Interviewer: The target is a cytochrome b5 heme-binding domain-containing protein, with this sequence: MTDNLKASAADKLVKTADAVASAPAGDKTELDPPKDTPFTKDELAKYDGKDDKTPIYVGIKGRIYDVSAKRDMYGPGCGYHVFVGKDASRGLGKSSLKPEDAVADYSTLTDEEKKVLDDWEKYFQKRYNIIGRVAE

The starting minibinder is: SEEEKEKEDEFAIEALRNIFDLYHALKRGEMPLHPAKIIAKVAKMDAEKFLKKVDNKFMKMVYLISLITLELVKKLEAQQ

Folding the sequences together gives this model.
Amino acid sequence: MTDNLKASAADKLVKTADAVASAPAGDKTELDPPKDTPFTKDELAKYDGKDDKTPIYVGIKGRIYDVSAKRDMYGPGCGYHVFVGKDASRGLGKSSLKPEDAVADYSTLTDEEKKVLDDWEKYFQKRYNIIGRVAE
Amino acid sequence: SEEEKEKEDEFAIEALRNIFDLYHALKRGEMPLHPAKIIAKVAKMDAEKFLKKVDNKFMKMVYLISLITLELVKKLEAQQ
């Protein structure tokens, strides 16, 4: 089979998915102004989405983002749950889902890994409200 | 049960919306490539895990769109 046949099947799949997911779910173009509310590590840890009423927060470079709308990615049992309730900067930079890498200290990242972390920061800033900062 | 199936569908449809939005953001040039690659890889893995336990047509779509998204990332990486 050629790549052209795969491309045609891809176009049909995308049209079918669009019909199913046609309710507006677009990017968050109306983000709240960033907040600077201080959270201790213990306070942040409570926002892990462990039940449907618990918000889901992720920290990146000391800023706390509300990712509650993406429970399919960050919720319990989902691939990115290891990062919730904490500043997970190292893990994001390393592209690592290991719990021991889900820590705030990213000083050991290589320059390339720091660029990856910067890409994640940009992605989060365009899509999620900043609701505070991690304070010691 | 019908209630369990409805909850499965709601979860899968939301996952479908999310990977669909990622795919289109990539096509529009509005998405950094590294996060997109990792998000799509994780979506693929989560869909595979889900489908081992539950047959669900929407989650099959998530799996296939995650593959298409990974191919798009690969193409865009080659253009950098």

Designer: All the structures and outcomes we discuss come from computation, not from experiment.

Interviewer: Does changing the binder's Ile38 to Pro improve the fit with the target?

Designer: No, predicted binding is far worse. Ile38, in the binder's second helix, rests against the target's Tyr80, Ser95 and Trp120. With proline there, the binder cannot be placed reliably on the target. Proline has less reach and lacks the backbone NH that a helix uses for hydrogen bonding, so it probably disturbs both the packing and the helix. The starting design remains the template, the best so far and the basis for the next variant.

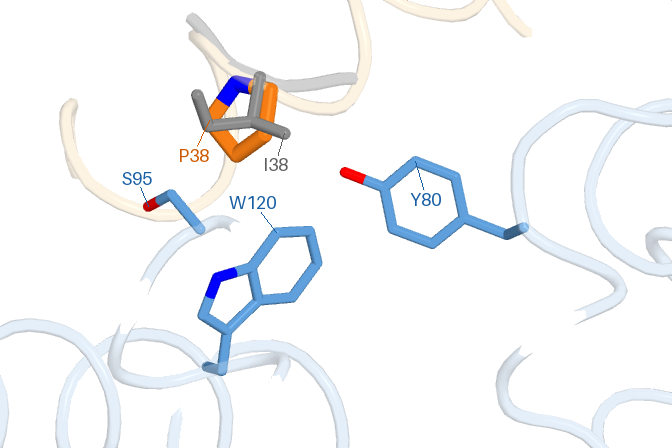
Ile38 to Pro, laid onto the template's pose, with the old side chain in gray, the new one in orange and the target's Tyr80, Ser95 and Trp120 in blue. Dashes in these pictures mark polar contacts in a single prediction; the text goes by what most predictions agree on, which may be fewer bonds.

Interviewer: Say what Ile13 to Leu does to the interaction.

Designer: It is predicted to loosen it. Ile13, in the first helix, touches the target's Val20, while the leucine variant has no dependable bound arrangement. The two side chains are equal in size and both hydrophobic, which suggests that the position of the branch matters here.

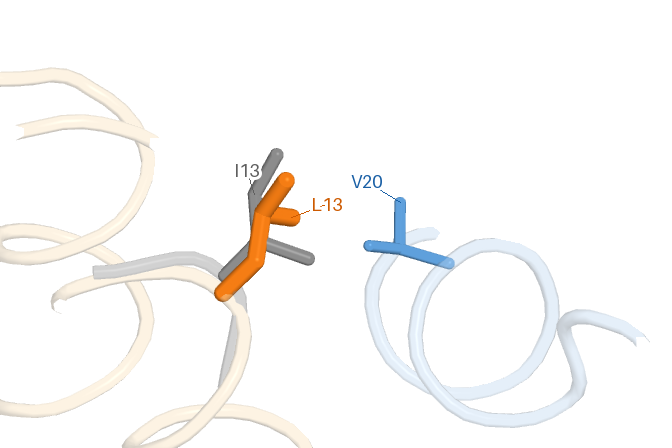
Ile13 to Leu beside the target's Val20.

Interviewer: After Val42 to Met, does the binder attach better than before?

Designer: No, it is expected to attach far less well. Val42, in the second helix, lies against Gly79 and Tyr80 in a target loop. With methionine, the binder's placement becomes uncertain. A site so close to the target's backbone may have room only for a compact side chain.

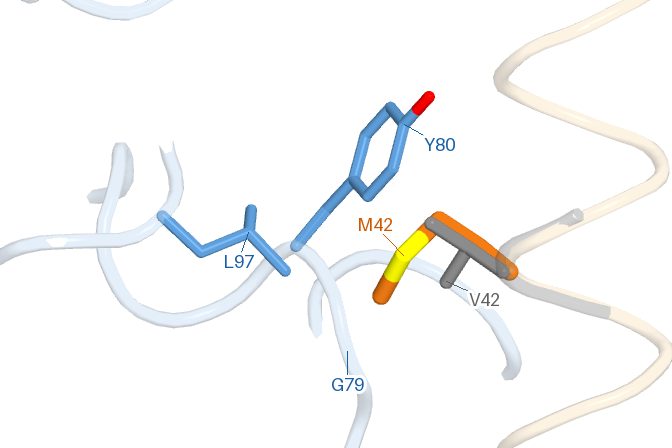
Val42 to Met with the target's Gly79, Tyr80 and Leu97.

Interviewer: Rate Phe11 to Arg for its effect on binding.

Designer: Harmful, according to the prediction. Phe11, in the first helix, leans on the target's Asp72 and Cys78. Arginine could in principle pair with that aspartate, but no convincing complex emerges. I infer that a positive charge does not make up for losing the ring.

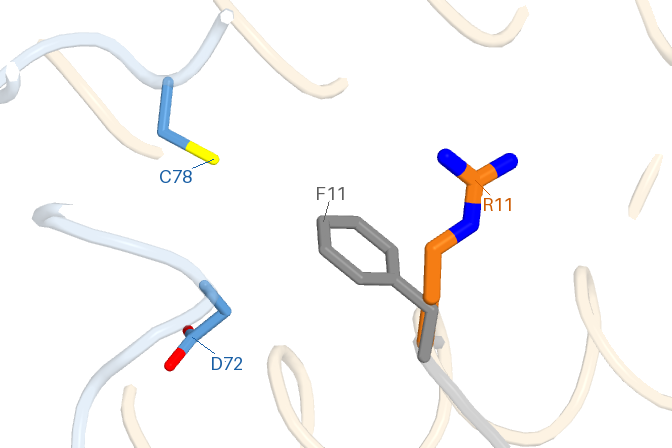
Phe11 to Arg near the target's Asp72 and Cys78.

Interviewer: Help me understand how Met31 to Ala affects recognition of the target.

Designer: Predicted recognition suffers badly. Met31 reaches from the loop between the first two helices to the target's Tyr123, and the alanine variant has no well-defined placement. A methyl group is probably too short to reach that aromatic ring.

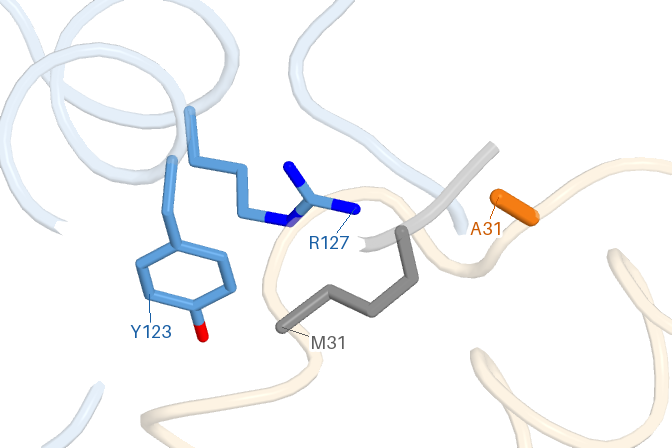
Met31 to Ala, laid onto the template's pose, with the target's Tyr123 and Arg127.

Interviewer: Would Phe11 to Met leave the binder binding any differently from the template?

Designer: Yes, far more weakly in the prediction. The contacts with the target's Asp72 and Cys78 give way to a complex too uncertain to interpret. Neither methionine nor arginine replaces phenylalanine, which points to a need for its flat, rigid shape. The contacts don't explain why methionine fares worse.

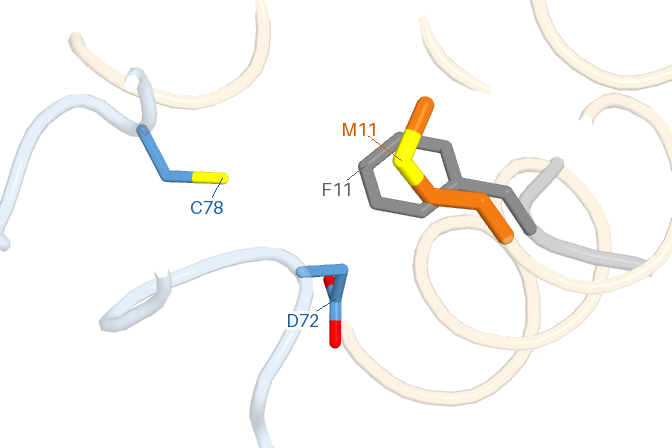
Phe11 to Met near the target's Asp72 and Cys78.

Interviewer: Do Asp21 to Gly and Arg28 to Ile, made together, improve complementarity?

Designer: No, modelled binding worsens. In the template's first helix, Asp21 touches the target's Ala25, and Arg28 forms a salt bridge with the target's Asp27. The variant has no trustworthy bound structure. Glycine may destabilise the helix, and isoleucine cannot form a salt bridge, but their effects can't be separated.

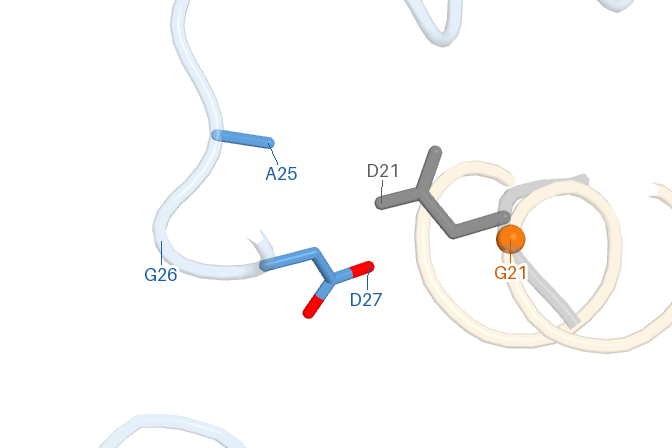
Asp21 to Gly with the target's Ala25, Gly26 and Asp27.

Interviewer: What does Ile39 to Phe do to the interaction?

Designer: It loosens the predicted interaction, so the starting design is still the template. Ile39, in the second helix, sits among the target's Met73, Trp120 and Tyr123. With phenylalanine, it is unclear how the binder would sit. A broad, rigid ring may be hard to fit among those bulky neighbours.

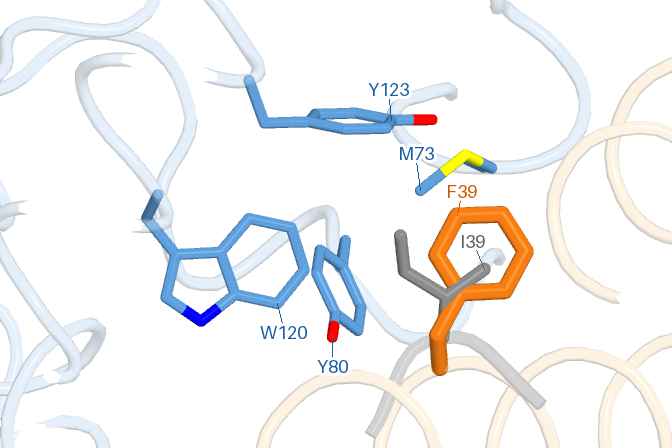
Ile39 to Phe with the target's Met73, Tyr80, Trp120 and Tyr123.

Interviewer: Can you say whether the binder attaches better after Asn18 to Ser together with Pro35 to Met?

Designer: Yes, it is predicted to attach better, and this variant becomes the template. In the first helix, Ser18 keeps the hydrogen bonds that asparagine makes to the target's Lys70 and Asp72, though it loses the packing against them. In the second helix, Met35 keeps proline's contacts with the target's Asp119 and Trp120 and also reaches Tyr123.

Nearby, the binder's His34 gains packing against the target's Asp119, while Ile38 eases off the target's Trp120 and Ile39 off its Tyr123. Methionine's reach across the aromatic patch is a plausible reason for the gain, but neither change can be credited alone.

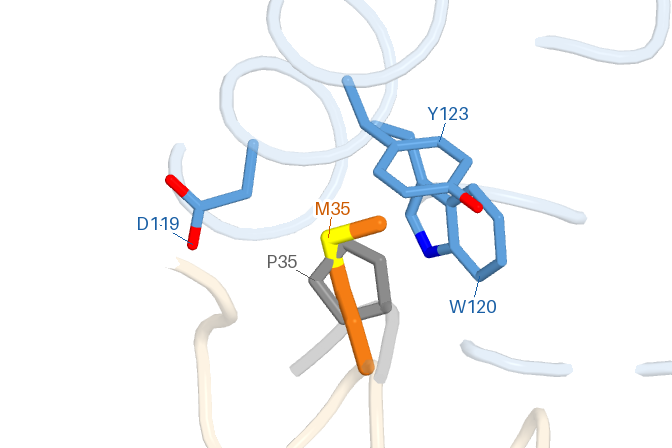
Pro35 to Met with the target's Asp119, Trp120 and Tyr123.

Interviewer: How do you rate Ile39 to Met on that template?

Designer: Strongly beneficial to predicted binding, and it is carried forward. In this template Ile39 contacts the target's Tyr80 and Trp120. Methionine keeps both and adds Tyr123. Its slender, flexible chain can probably settle between aromatic rings in a way phenylalanine cannot, although the phenylalanine variant has different residues at binder positions 18 and 35.

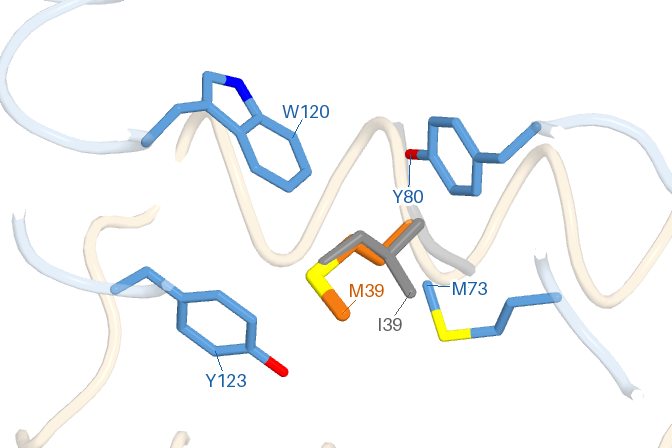
Ile39 to Met with the target's Met73, Tyr80, Trp120 and Tyr123.

Interviewer: I wonder what effect Asp46 to Ile has on recognition.

Designer: Recognition is predicted to suffer greatly. Asp46, in the second helix, touches the target's Cys78 and hydrogen-bonds to the backbone of its Gly79. Isoleucine's side chain cannot make that bond, which may be why the variant finds no convincing position on the target.

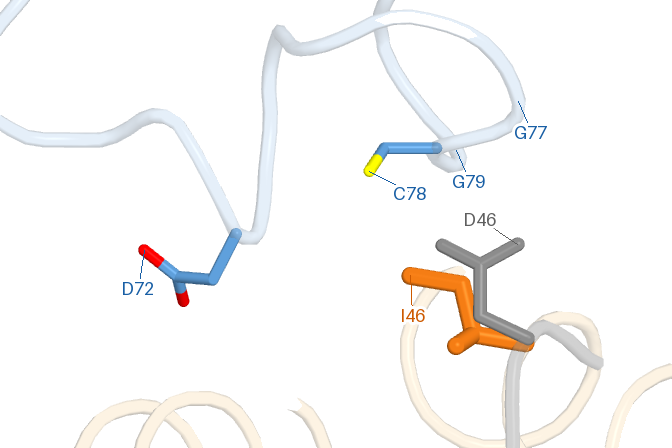
Asp46 to Ile with the target's Asp72, Gly77, Cys78 and Gly79.

Interviewer: Would Asp46 to Ser bind any differently from the template?

Designer: Yes, it is expected to bind far more weakly, so Asp46 stays. Serine only grazes the target's Gly79, losing both the hydrogen bond and the contact with Cys78. A new contact between the binder's Met61 and the target's Thr16 does not compensate. Polarity alone seems insufficient, and the loop probably needs aspartate's reach or charge.

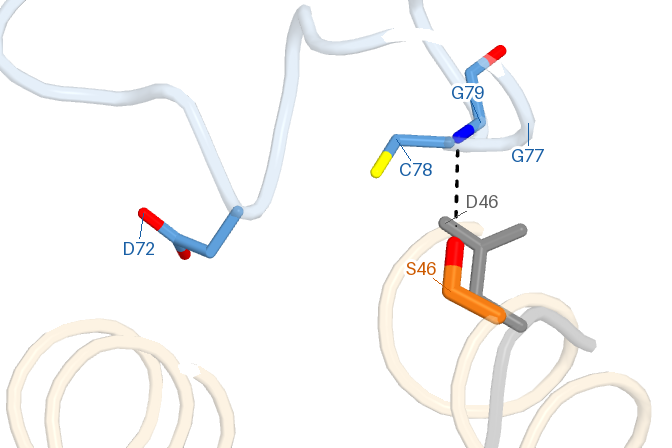
Asp46 to Ser with the target's Asp72, Gly77, Cys78 and Gly79.

Interviewer: Does Ala15 to Leu improve the fit at the interface?

Designer: No, computed binding worsens. Ala15, in the first helix, sits against the target's Asp72, whereas leucine only brushes Asp72 and Met73. Contacts appear elsewhere, with the binder's His24, Ile38 and Val42 meeting the target's Val14, Trp120 and Leu97, respectively. The larger side chain may nudge the binder into a less favorable position despite those additions.

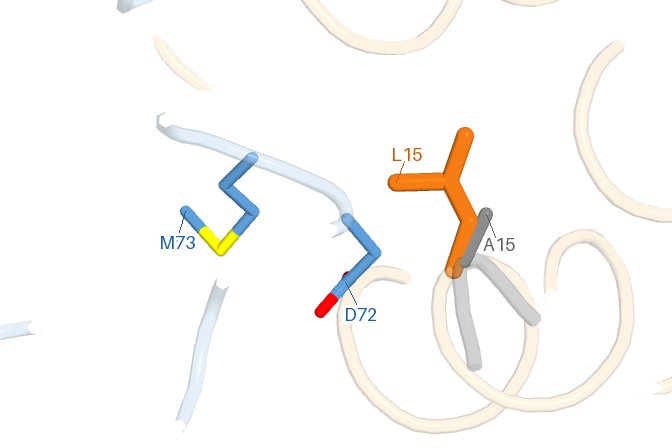
Ala15 to Leu beside the target's Asp72 and Met73.

Interviewer: Say what Ala15 to Glu and Phe20 to Ser do together.

Designer: They greatly loosen the predicted interaction. Glu15 still touches the target's Asp72, but brings like charges together. Further along the first helix, Phe20 covers the target's Ala17 and Asp18, which serine hardly reaches. The binder's Ile13 gains contact with the target's Ala21, and His24 meets the target's Val14 and hydrogen-bonds to its Asp18. Charge repulsion, lost packing or both probably outweigh these gains.

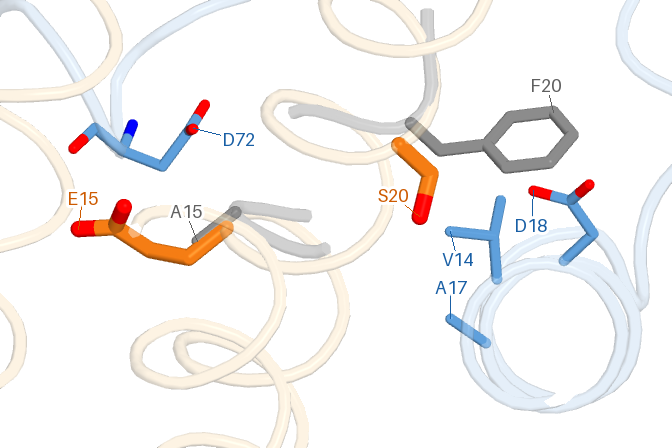
Ala15 to Glu and Phe20 to Ser with the target's Val14, Ala17, Asp18 and Asp72.

Interviewer: With Asp21 to Arg and Tyr23 to Met, does the binder attach better?

Designer: No, it is predicted to attach less well, and the template is unchanged. Both positions are in the first helix. Asp21 only skims the target's Lys70 in this template. Arginine hydrogen-bonds to the backbone of the target's Ala21 and Ala23, but puts a positive charge near that lysine. Tyr23 rests on the target's Val14, while methionine makes no lasting contact.

The target's Val20 also gains contact with the binder's Arg17 and loses it with Phe58. Either the repulsion or the lost aromatic packing could account for the decline.

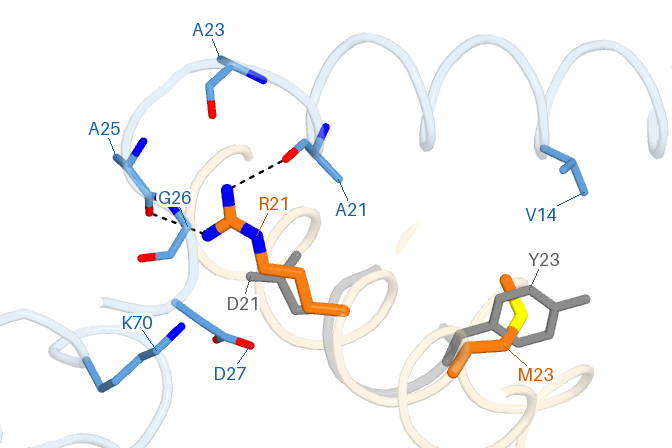
Asp21 to Arg and Tyr23 to Met with target residues including Val14, Ala21, Ala23 and Lys70.

Interviewer: Rate Ile38 to Phe as a change to the template.

Designer: Beneficial to predicted binding, and it is kept. In this template Ile38 makes only glancing contact with the target's Tyr80 and Trp120. Phenylalanine sits against both and extends to Ser95 and Leu97. Its ring appears to fill space that isoleucine leaves open.

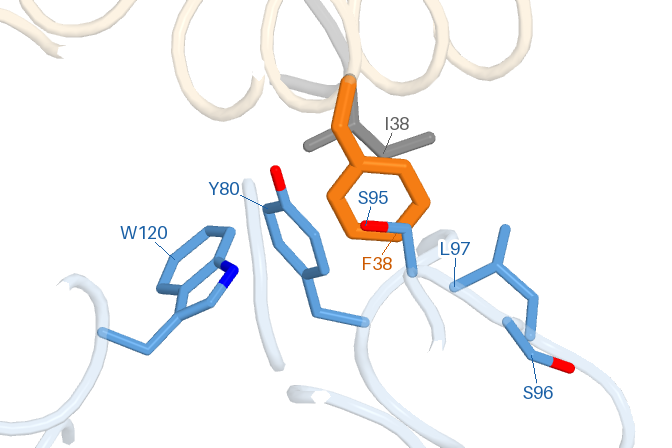
Ile38 to Phe with the target's Tyr80, Ser95, Ser96, Leu97 and Trp120.

Interviewer: Which design ranks best overall?

Designer: The one carrying Asn18 to Ser, Pro35 to Met, Ile38 to Phe and Ile39 to Met. Its predicted binding is far better than the starting design's, and its interface is modelled with confidence. Its sequence is: SEEEKEKEDEFAIEALRSIFDLYHALKRGEMPLHMAKFMAKVAKMDAEKFLKKVDNKFMKMVYLISLITLELVKKLEAQQ

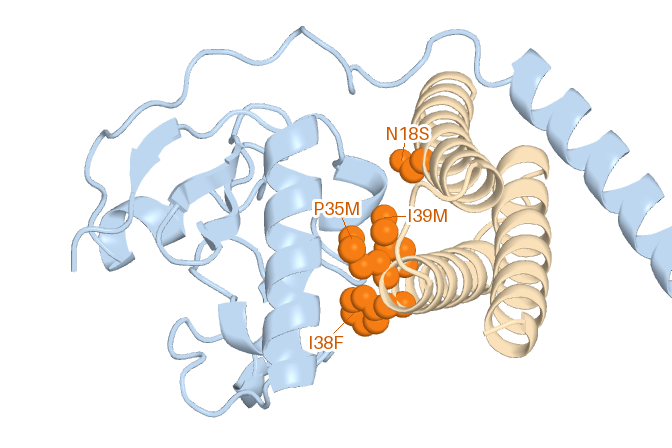
The whole final complex, with the target in pale blue, the binder in pale orange and the side chains that differ from the start as orange spheres.

Interviewer: What does this target want from a binder?

Designer: The predictions favor well-shaped hydrophobic side chains around the target's Tyr80, Trp120 and Tyr123. That means an aromatic ring at binder position 38 and flexible methionines at 31 and 39. Met35 fits the same pattern, though it is favored only as a pair with Ser18, which hydrogen-bonds to the target's Lys70 and Asp72.

Around the target's Asp72 and its loop from Gly77 to Tyr80, they favor a ring at binder position 11, a small alanine at 15, a compact valine at 42 and an aspartate at 46 to bond with the backbone. Along the target helix from Ala10 to Val20, they favor keeping the binder's Ile13 and, on the evidence of paired changes, Phe20 and Tyr23. The binder's Leu16, Phe58, Met61, Leu64, Ile65 and Ile68 also cover that helix, but no variant tests them.

The predictions argue against proline at 38, phenylalanine at 39, larger side chains at 15 or 42, and shorter ones at 31 or 46. More tentatively, they argue against placing a negative charge beside the target's Asp72 or a positive one beside its Lys70.